Reshaping a minibinder against a truncated hemoglobin

The target is a group 1 truncated hemoglobin from Hymenobacteraceae, a member of a family of compact heme proteins.

Target sequence: MLKKYYSSCRLVAMLLLGATLSTSLTACGEQEKAPEPTLYERMGKVDGISKLVDNFMANVVAECASPNSVLLRSHTAFLADVSAGNDARRLAFRNNLIDQLGQISGGPLVYRGKNMVAAHIGMKITNAEFDAVAAELTKAMNTQQIKPADQEQLLGLLGAMRGDVVGK

The starting binder is a helical protein of 85 residues: HRVDGEAVAEAVAAFVEVIQELYHSRDAEEIARLLQEAEEEFRRKLNSSNLPPGQRRQLKIVIRFLLRQARSRMRELERQERERS

Predicted structure:
């Protein structure tokens, strides 16, 4: 779907310019401008995102070792379930998050889980809880040396979901 | 009790650092040794601590989760190594 990258008009303009400059045989379909790297690509594609998700999950879980952590209320049941043997739930959560981040960062992954409202209904997530989760993600991005501008872009994309997560 | 809580928290943080190495290293045997050392250190510090039972239970839950995560990654590394050989 080459027309989708910036706007549909750019592909048409490139094709028209190629036709008017057709003295270069490689200027036709092979000379289509390479797209700007997506955030997905800058974060290391599926491998980089998988490592980020794994580091993020480890950070959230380790924070739940603190008896005063704001993350305890929203995560304790999940942690206990996985700890007791339900590893399939951990893997499902992990893989859904990889797909979600891969999709919103402009990659080819497809999130097939519940929309954010449905995924969080009844949980009563607060702004403080949302911010605490985002802070654990930021720690993981720092560990992985993701550039500050890329971190800001990802956090902005996730922040757009706040209204679908908080208060539900 | 506060000193005990800090020592156990340090052991959890060190455990997370070993888990982070799992995602950077291709030497599964070295990582398995580091993971075992972190498990033993955590167990020693928890057993010598005077923490409330609820906090002990929560720490065990956290470590069991992290161990499942680490072992899942180790199996993936072993599969990848087998496919290369």
């Amino acid at each position: 779907m080459l027309k989708k990258y910036y706007s549909s008009c750019r592909l048409v303009a490139m094709l028209l310019l190629g036709a008017t400059l057709s003295t270069s045989l490689t200027a036709c379909g092979e000379q289509e401008k390479a797209p700007e790297p997506t955030l997905y690509e800058r974060m290391g594609k599926v491998d980089g995102i998988s490592k980020l998700v794994d580091n993020f999950m480890a950070n959230v879980v380790a924070e739940c070792a603190s008896p005063n952590s704001v993350l305890l209320r929203s995560h304790t049941a999940f942690l206990a379930d996985v700890s007791a043997g339900n590893d399939a739930r951990r893997l499902a959560f992990r893989n859904n998050l990889i797909d979600q981040l891969g999709q919103i960062s402009g990659g080819p992954l497809v999130y097939r889980g519940k929309n954010m409202v449905a995924a969080h209904i009844g949980m009563k997530i607060t702004n403080a809880e949302f911010d605490a989760v985002a802070a654990e993600l930021t720690k993981a991005m720092n560990t992985q040396q993701i550039k500050p501008a890329d971190q800001e872009q990802l956090l902005g994309l996730l922040g757009a979901m706040r209204g679908d997560v908080v208060g539900k | 009790h506060r000193v005990d809580g800090e020592a156990v928290a340090e052991a959890v943080a060190a455990f997370v650092e070993v888990i982070q190495e799992l995602y950077h290293s291709r030497d599964a045997e070295e990582i398995a040794r580091l993971l075992q050392e972190a498990e033993e250190e955590f167990r020693r510090k928890l057993n010598s601590s005077n923490l409330p039972p609820g906090q002990r239970r929560q720490l065990k839950i956290v470590i069991r989760f992290l161990l499942r995560q680490a072992r899942s990654r180790m199996r993936e590394l072993e599969r990848q190594e087998r496919e290369r050989s």

The site is mostly helical. It includes a nonpolar patch around the target's Ala58, Val61, Ala65, Phe78, Leu79 and Val82, bordered by polar residues such as Asp54, Asn55 and Arg90. The binder lays its third helix across this patch, with its first helix alongside.

Every structure and outcome here is computed, so effects on binding are plausible estimates rather than measurements. Mutations always refer to the binder, and each mutant is built from and compared with the working design, which begins as the starting sequence.

1. Ile61Pro + Leu66Ala + Ser72Asn is predicted to bind far worse, with no reliable placement on the target. In the working design, Ile61 rests against the target's Leu79, Ala80 and Ser83, Leu66 covers its Ala58 and Val61, and Ser72 hydrogen-bonds to its Arg90. Proline probably disrupts the third helix, while alanine gives up nonpolar surface.

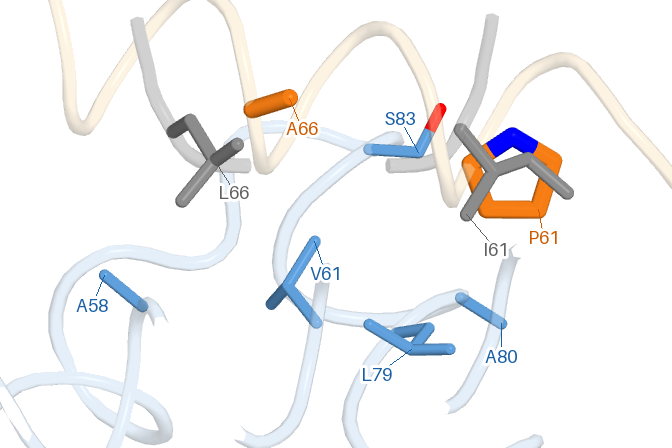
Ile61Pro and Leu66Ala near the target's Ala58, Val61 and Leu79, with old side chains gray, new ones orange and target residues blue. Throughout, dashed lines are the polar contacts of just the one model drawn; the text counts only contacts that most of the models share.

2. Val12Arg + Tyr23Phe + Gln55Ile + Phe65Ile is also predicted to bind far worse, and its position is uncertain. The original Phe65 nestles among the target's Val61, Phe78, Leu79, Val82 and Arg90, a space that isoleucine may fill poorly. Arginine also brings a long, charged side chain to where Val12 meets the target's Ala62 and Ala65.

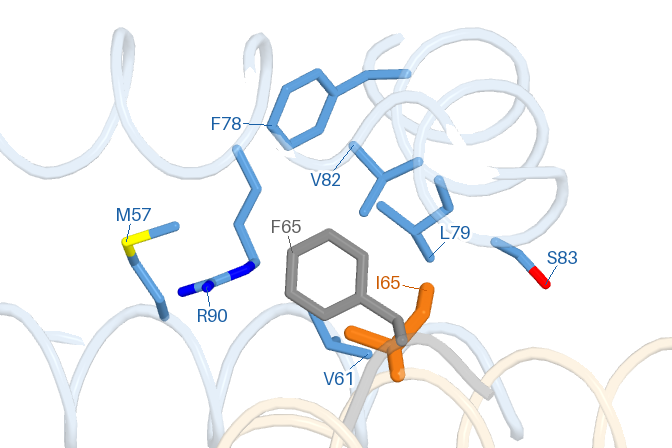
Phe65Ile among the target's Val61, Phe78, Leu79 and Val82, with the mutant overlaid on the earlier pose.

3. Tyr23Phe + Leu59Pro + Leu66Val + Arg68Lys is predicted to bind much worse. The complex still forms in the model, but Pro59 only grazes the target's Ala65, and Val66 hardly reaches its Val61. Lys68 lies against the target's Arg90, without arginine's hydrogen bonds to the backbone of target Val82 and Ser83. Thinner packing and a proline within the helix are plausible causes.

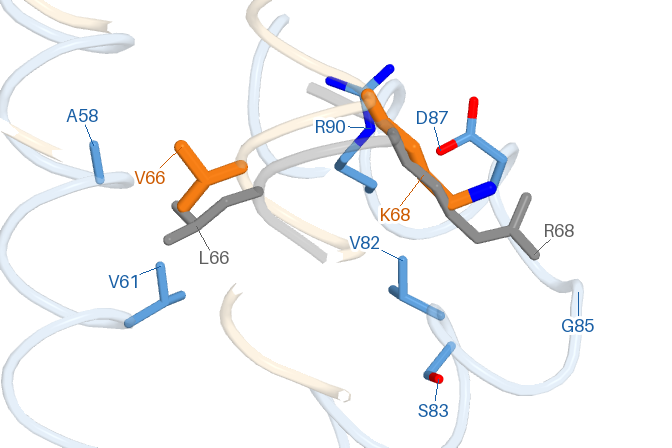
Arg68Lys and Leu66Val with the target's Val61, Val82, Ser83 and Arg90.

4. Gly5Glu + Tyr23Phe + Lys45Arg + Ser48Arg is predicted to bind better and becomes the working design. Phe23 lies against the target's Asp54 and Asn55, whereas tyrosine met its Lys51 and Asp54. Nearby, the binder's Gln20 and His24 gain hydrogen bonds to target Asn59 and Asn55, respectively. Glu5 brushes the target's Pro67, and neither new arginine makes a lasting contact. The first helix may be better seated, though no single mutation can take the credit.

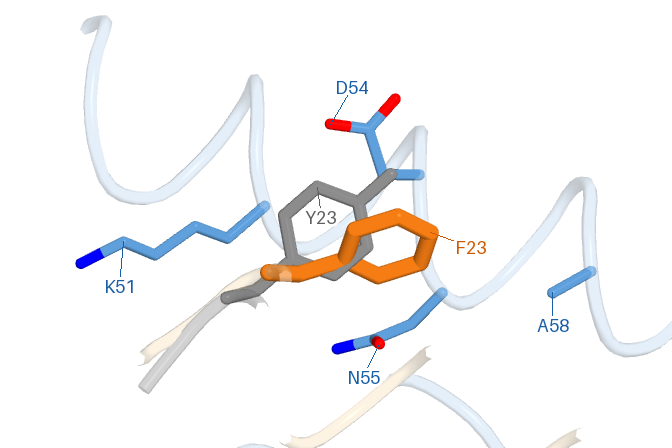
Tyr23Phe beside the target's Lys51, Asp54 and Asn55.

5. With Ile61Lys + Val62Phe + Gln69Glu, the binder is predicted to bind far worse and has no dependable docking position. Val62 sits close against the target's Val61, Cys64 and Ala65, where a ring may not fit. Lysine puts charge into a largely nonpolar contact, and glutamate cannot donate the hydrogen bond that Gln69 makes to the backbone of target Asp54.

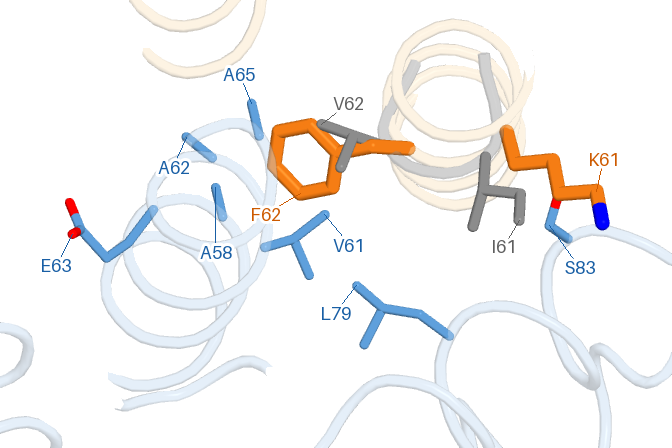
Val62Phe and Ile61Lys near the target's Val61, Ala65 and Leu79, with the mutant overlaid on the earlier pose.

6. Phe23Glu + Gln58Leu + Lys60Glu + Phe65Leu is predicted to bind far worse, and the model cannot place it with confidence. Glu23 would face the target's Asp54, inviting repulsion. Leucine cannot reproduce the hydrogen bond from Gln58 to the backbone of target Cys64, and at position 65 it offers less surface than the ring it replaces.

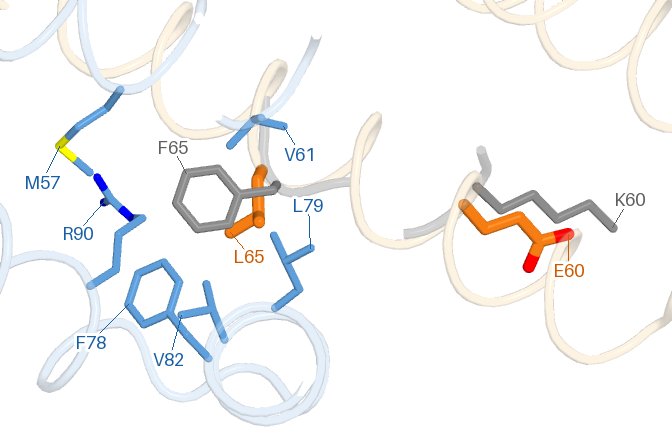
Phe65Leu and Lys60Glu, with the target's Met57, Val61, Phe78 and Val82.

7. Gln20Glu + Arg68Met + Gln69Glu is predicted to bind much worse, leaving the arrangement of the complex unclear. The old side chains hydrogen-bond to the target's Asn59, Val82 backbone and Asp54 backbone, respectively. None of the replacements can donate such a bond, and the added negative charge may sit badly near the target's Asp54.

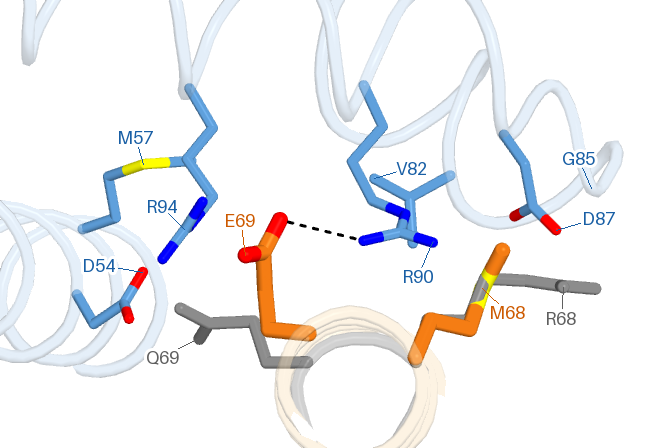
Arg68Met and Gln69Glu with the target's Asp54, Val82, Asp87 and Arg90.

8. Gln20Thr + His24Ala + Glu30Pro is predicted to bind far worse, without a settled position. Alanine removes the ring of His24, which touches the target's Lys51 and Gln144 and hydrogen-bonds to its Asn55. Threonine may fall short of target Asn59. Position 30 is away from the interface, so any effect of that proline presumably comes through the binder's fold.

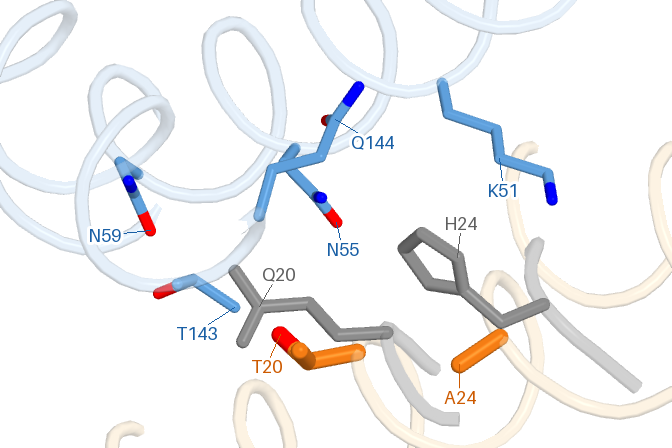
Gln20Thr and His24Ala near the target's Asn55, Asn59 and Gln144.

9. Gln20Arg + Gln55Asn + Arg64Lys + Arg68Leu is predicted to bind about as well as the working design, which stays unchanged. Arg20 keeps the hydrogen bond to target Asn59, while Asn55 on the binder only skims target Pro67. Lys64 adds a hydrogen bond to the backbone of target Ser83. Leu68 loses arginine's bond to target Val82 but still touches it, and its backbone bonds to target Arg90. Gains and losses may cancel along this rim.

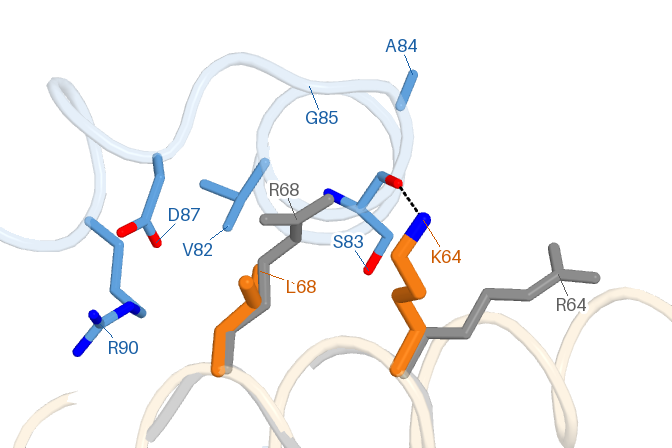
Arg68Leu and Arg64Lys beside the target's Val82, Ser83, Asp87 and Arg90.

10. Gln20Arg + Leu59Trp + Gln69Glu is predicted to bind far worse, and no trustworthy complex emerges. Arg20 is tolerated in mutant 9, which shifts suspicion to the other two. Tryptophan may be too bulky where Leu59 meets the target's Ala65. Gln69Glu again removes the donor to the backbone of target Asp54, although it is never tested alone.

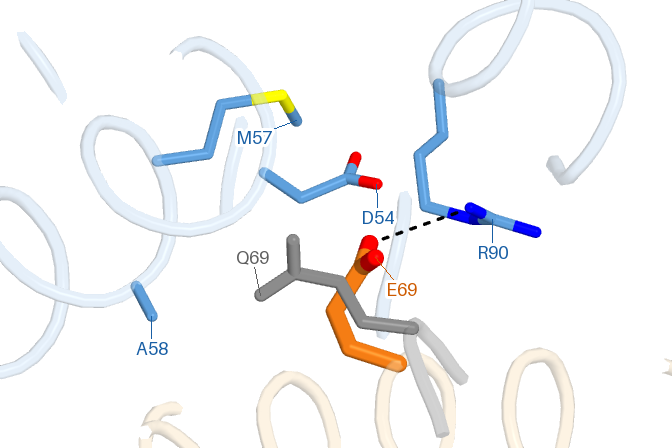
Gln69Glu among the target's Asp54, Met57, Ala58 and Arg90.

11. Val12Ala + Gln55Ser + Ile61Val + Arg64Lys is predicted to bind much worse. The binder stays docked, but Ala12 and Ser55 no longer hold contacts with the target. Val61 in the binder keeps the target's Leu79 while losing its Ala80 and Ser83, and Lys64 still meets that serine. Trimming several side chains together seems to leave the interface underfilled.

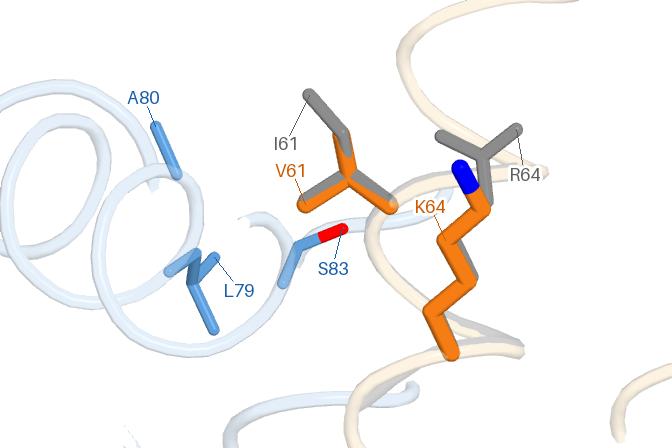
Ile61Val and Arg64Lys against the target's Leu79, Ala80 and Ser83.

12. Ala9Leu + Gln20Ser + Ile63Leu is predicted to bind better and is carried forward as the working design. Leu9 reaches the target's Ala65, which alanine did not, and the binder's Glu5 and Val12 settle against target Pro67 and Ala65. Ser20 hydrogen-bonds to target Asn55 instead of Asn59, while the binder's His24 trades its bond to that Asn55 for a packing contact. Leu63 stays off the interface. Fuller nonpolar coverage by the first helix is a plausible explanation, though the mutations are not separated.

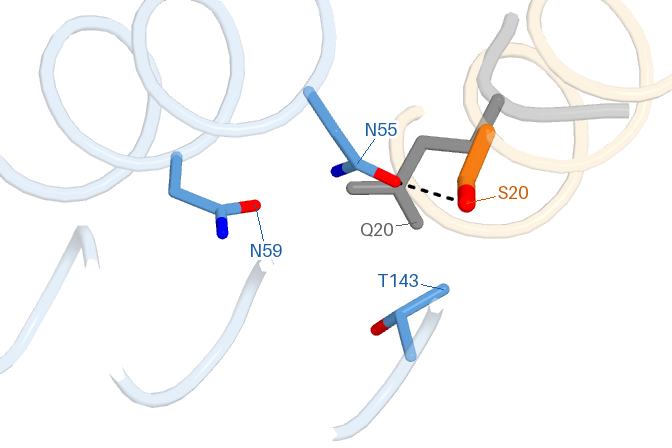
Gln20Ser with the target's Asn55, Asn59 and Thr143.

13. Leu9Gln + Val12Ile + Val62Thr + Ser72Leu is predicted to bind far worse, with its docking in doubt. Leu9, Val12 and Val62 of the working design all converge on the target's Ala65. Glutamine and threonine bring polar groups to this nonpolar spot, probably at the cost of shedding water without finding new hydrogen-bond partners.

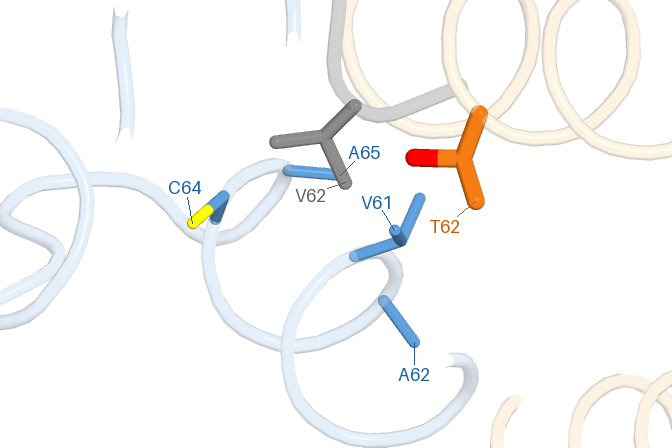
Val62Thr facing the target's Val61, Ala62, Cys64 and Ala65.

14. For Glu5Leu + Leu9Phe + Ile61Thr + Phe65Met, the binder is predicted to bind far worse and lacks a convincing position. Threonine offers the target's Leu79 a smaller, more polar partner. Methionine stays hydrophobic but lacks the broad, rigid face of Phe65, and a ring at position 9 may crowd target Ala65.

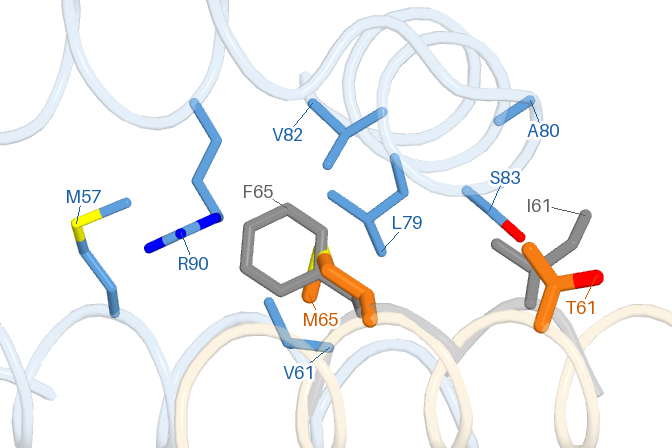
Phe65Met and Ile61Thr near the target's Val61, Leu79 and Val82, with the mutant overlaid on the earlier pose.

15. Leu9Val + Gln58Leu + Val62Lys + Arg64Lys is predicted to bind much worse, and the model does not settle on a complex. Lys64 is tolerated in mutant 9. Likelier causes are a charge forced against the target's Val61 and Ala65, the loss of Gln58's bond to the backbone of target Cys64, and a shorter reach from position 9.

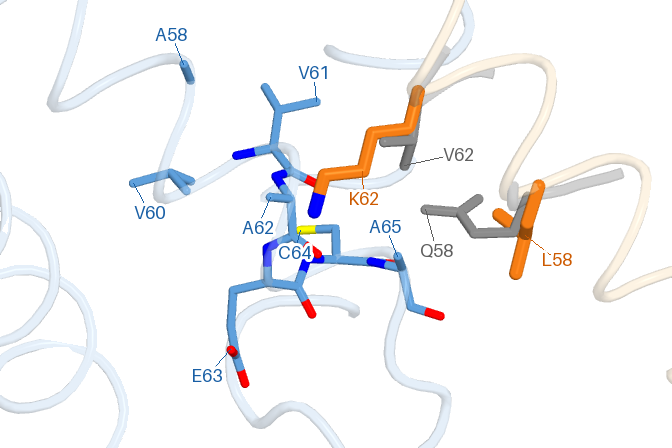
Val62Lys and Gln58Leu by the target's Val61, Cys64 and Ala65, with the mutant overlaid on the earlier pose.

16. Glu5Arg + Gln58Tyr + Ile61Met + Arg64Glu is predicted to bind far worse, again with an unresolved placement. Tyrosine is unlikely to match glutamine's geometry at the backbone of target Cys64, and methionine reshapes the contact with target Leu79. The charge reversals face the target's uncharged Pro67 and Ser83, so the contacts say little about their effect.

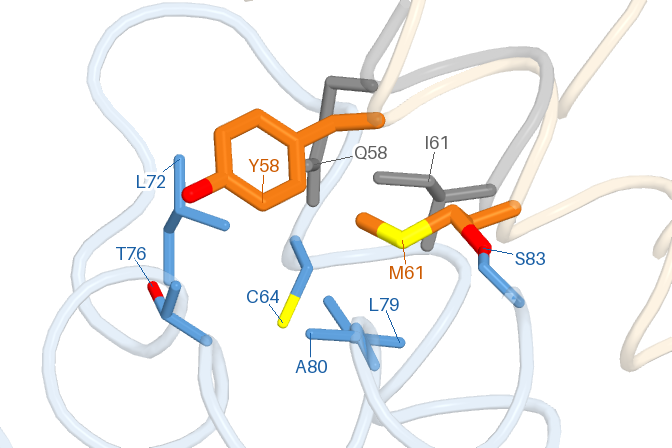
Gln58Tyr and Ile61Met near the target's Cys64, Leu72, Leu79 and Ser83.

17. Glu5Phe + Gln58Met + Phe65Val + Gln69Trp is predicted to bind far worse. The binder remains docked, with Phe5 still on target Pro67. Val65 touches the target's Val82 and Ser83 but loses its Met57, Val61, Phe78, Leu79 and Arg90. Met58 and Trp69 find packing partners but give up the hydrogen bonds to the target's backbone. The new nonpolar contacts apparently do not make up for these losses.

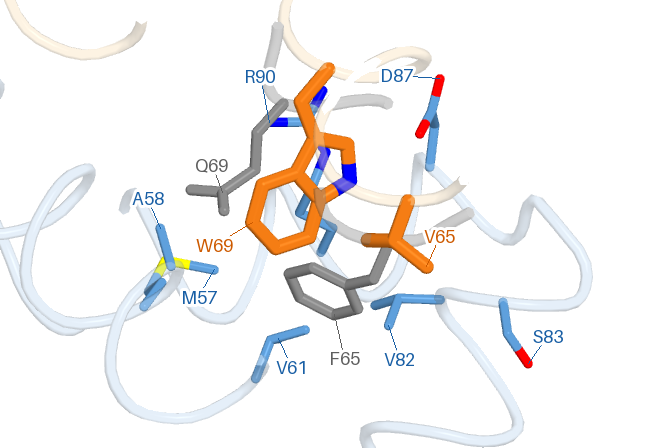
Phe65Val and Gln69Trp among the target's Met57, Val61, Val82 and Arg90.

18. Phe23Lys + Leu59Val + Val62Tyr + Ser72Arg is predicted to bind far worse, with no credible fit. Lysine might pair with the target's Asp54, but it sacrifices the flat face of Phe23. Tyrosine probably overfills the space beside target Val61 and Ala65, valine shortens the reach of position 59, and Arg72 may be repelled by target Arg90.

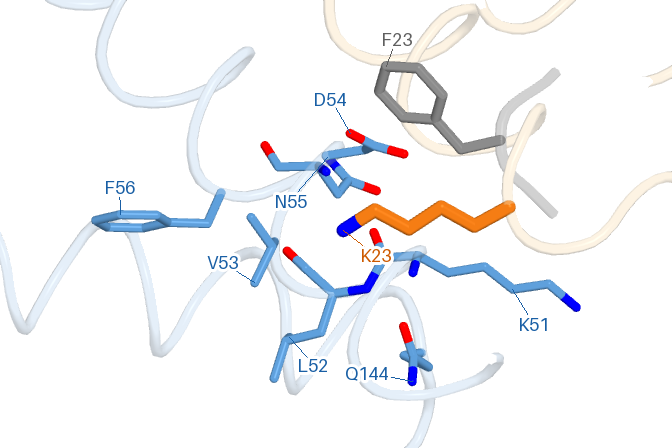
Phe23Lys near the target's Lys51, Asp54 and Asn55, with the mutant overlaid on the earlier pose.

The best design overall is mutant 12, which has a confidently modelled interface and is predicted to bind better than the starting binder. It carries Gly5Glu + Ala9Leu + Gln20Ser + Tyr23Phe + Lys45Arg + Ser48Arg + Ile63Leu.

Final sequence: HRVDEEAVLEAVAAFVEVISELFHSRDAEEIARLLQEAEEEFRRRLNRSNLPPGQRRQLKIVLRFLLRQARSRMRELERQERERS

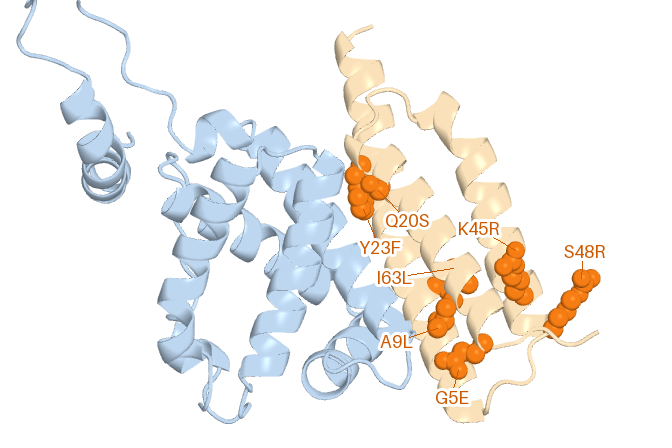
The final complex, with the target pale blue, the binder pale orange and side chains that differ from the start as orange spheres.

Because the mutations come in groups, the preferences of individual positions are inferences. The predictions favor a closely fitted nonpolar core on the binder's third helix: Phe65 among the target's Met57, Val61, Phe78, Leu79 and Val82, Ile61 against its Leu79, a compact Val62 against its Val61 and Ala65, and leucines at 59 and 66. Beside this core, they favor Gln58 and Gln69 as neutral hydrogen-bond donors to the backbone of target Cys64 and Asp54.

On the first helix, the favored combination has Leu9 and Val12 covering the target's Ala65, with Ser20, Phe23 and His24 gathered around its Asn55. Binder positions 20, 55, 64 and 68 appear to allow some variety. The predictions argue against prolines in the third helix, charged or polar groups in the core, bulky rings at 59 or 62, glutamate at 69, and shrinking the side chains that cover the target's nonpolar patch.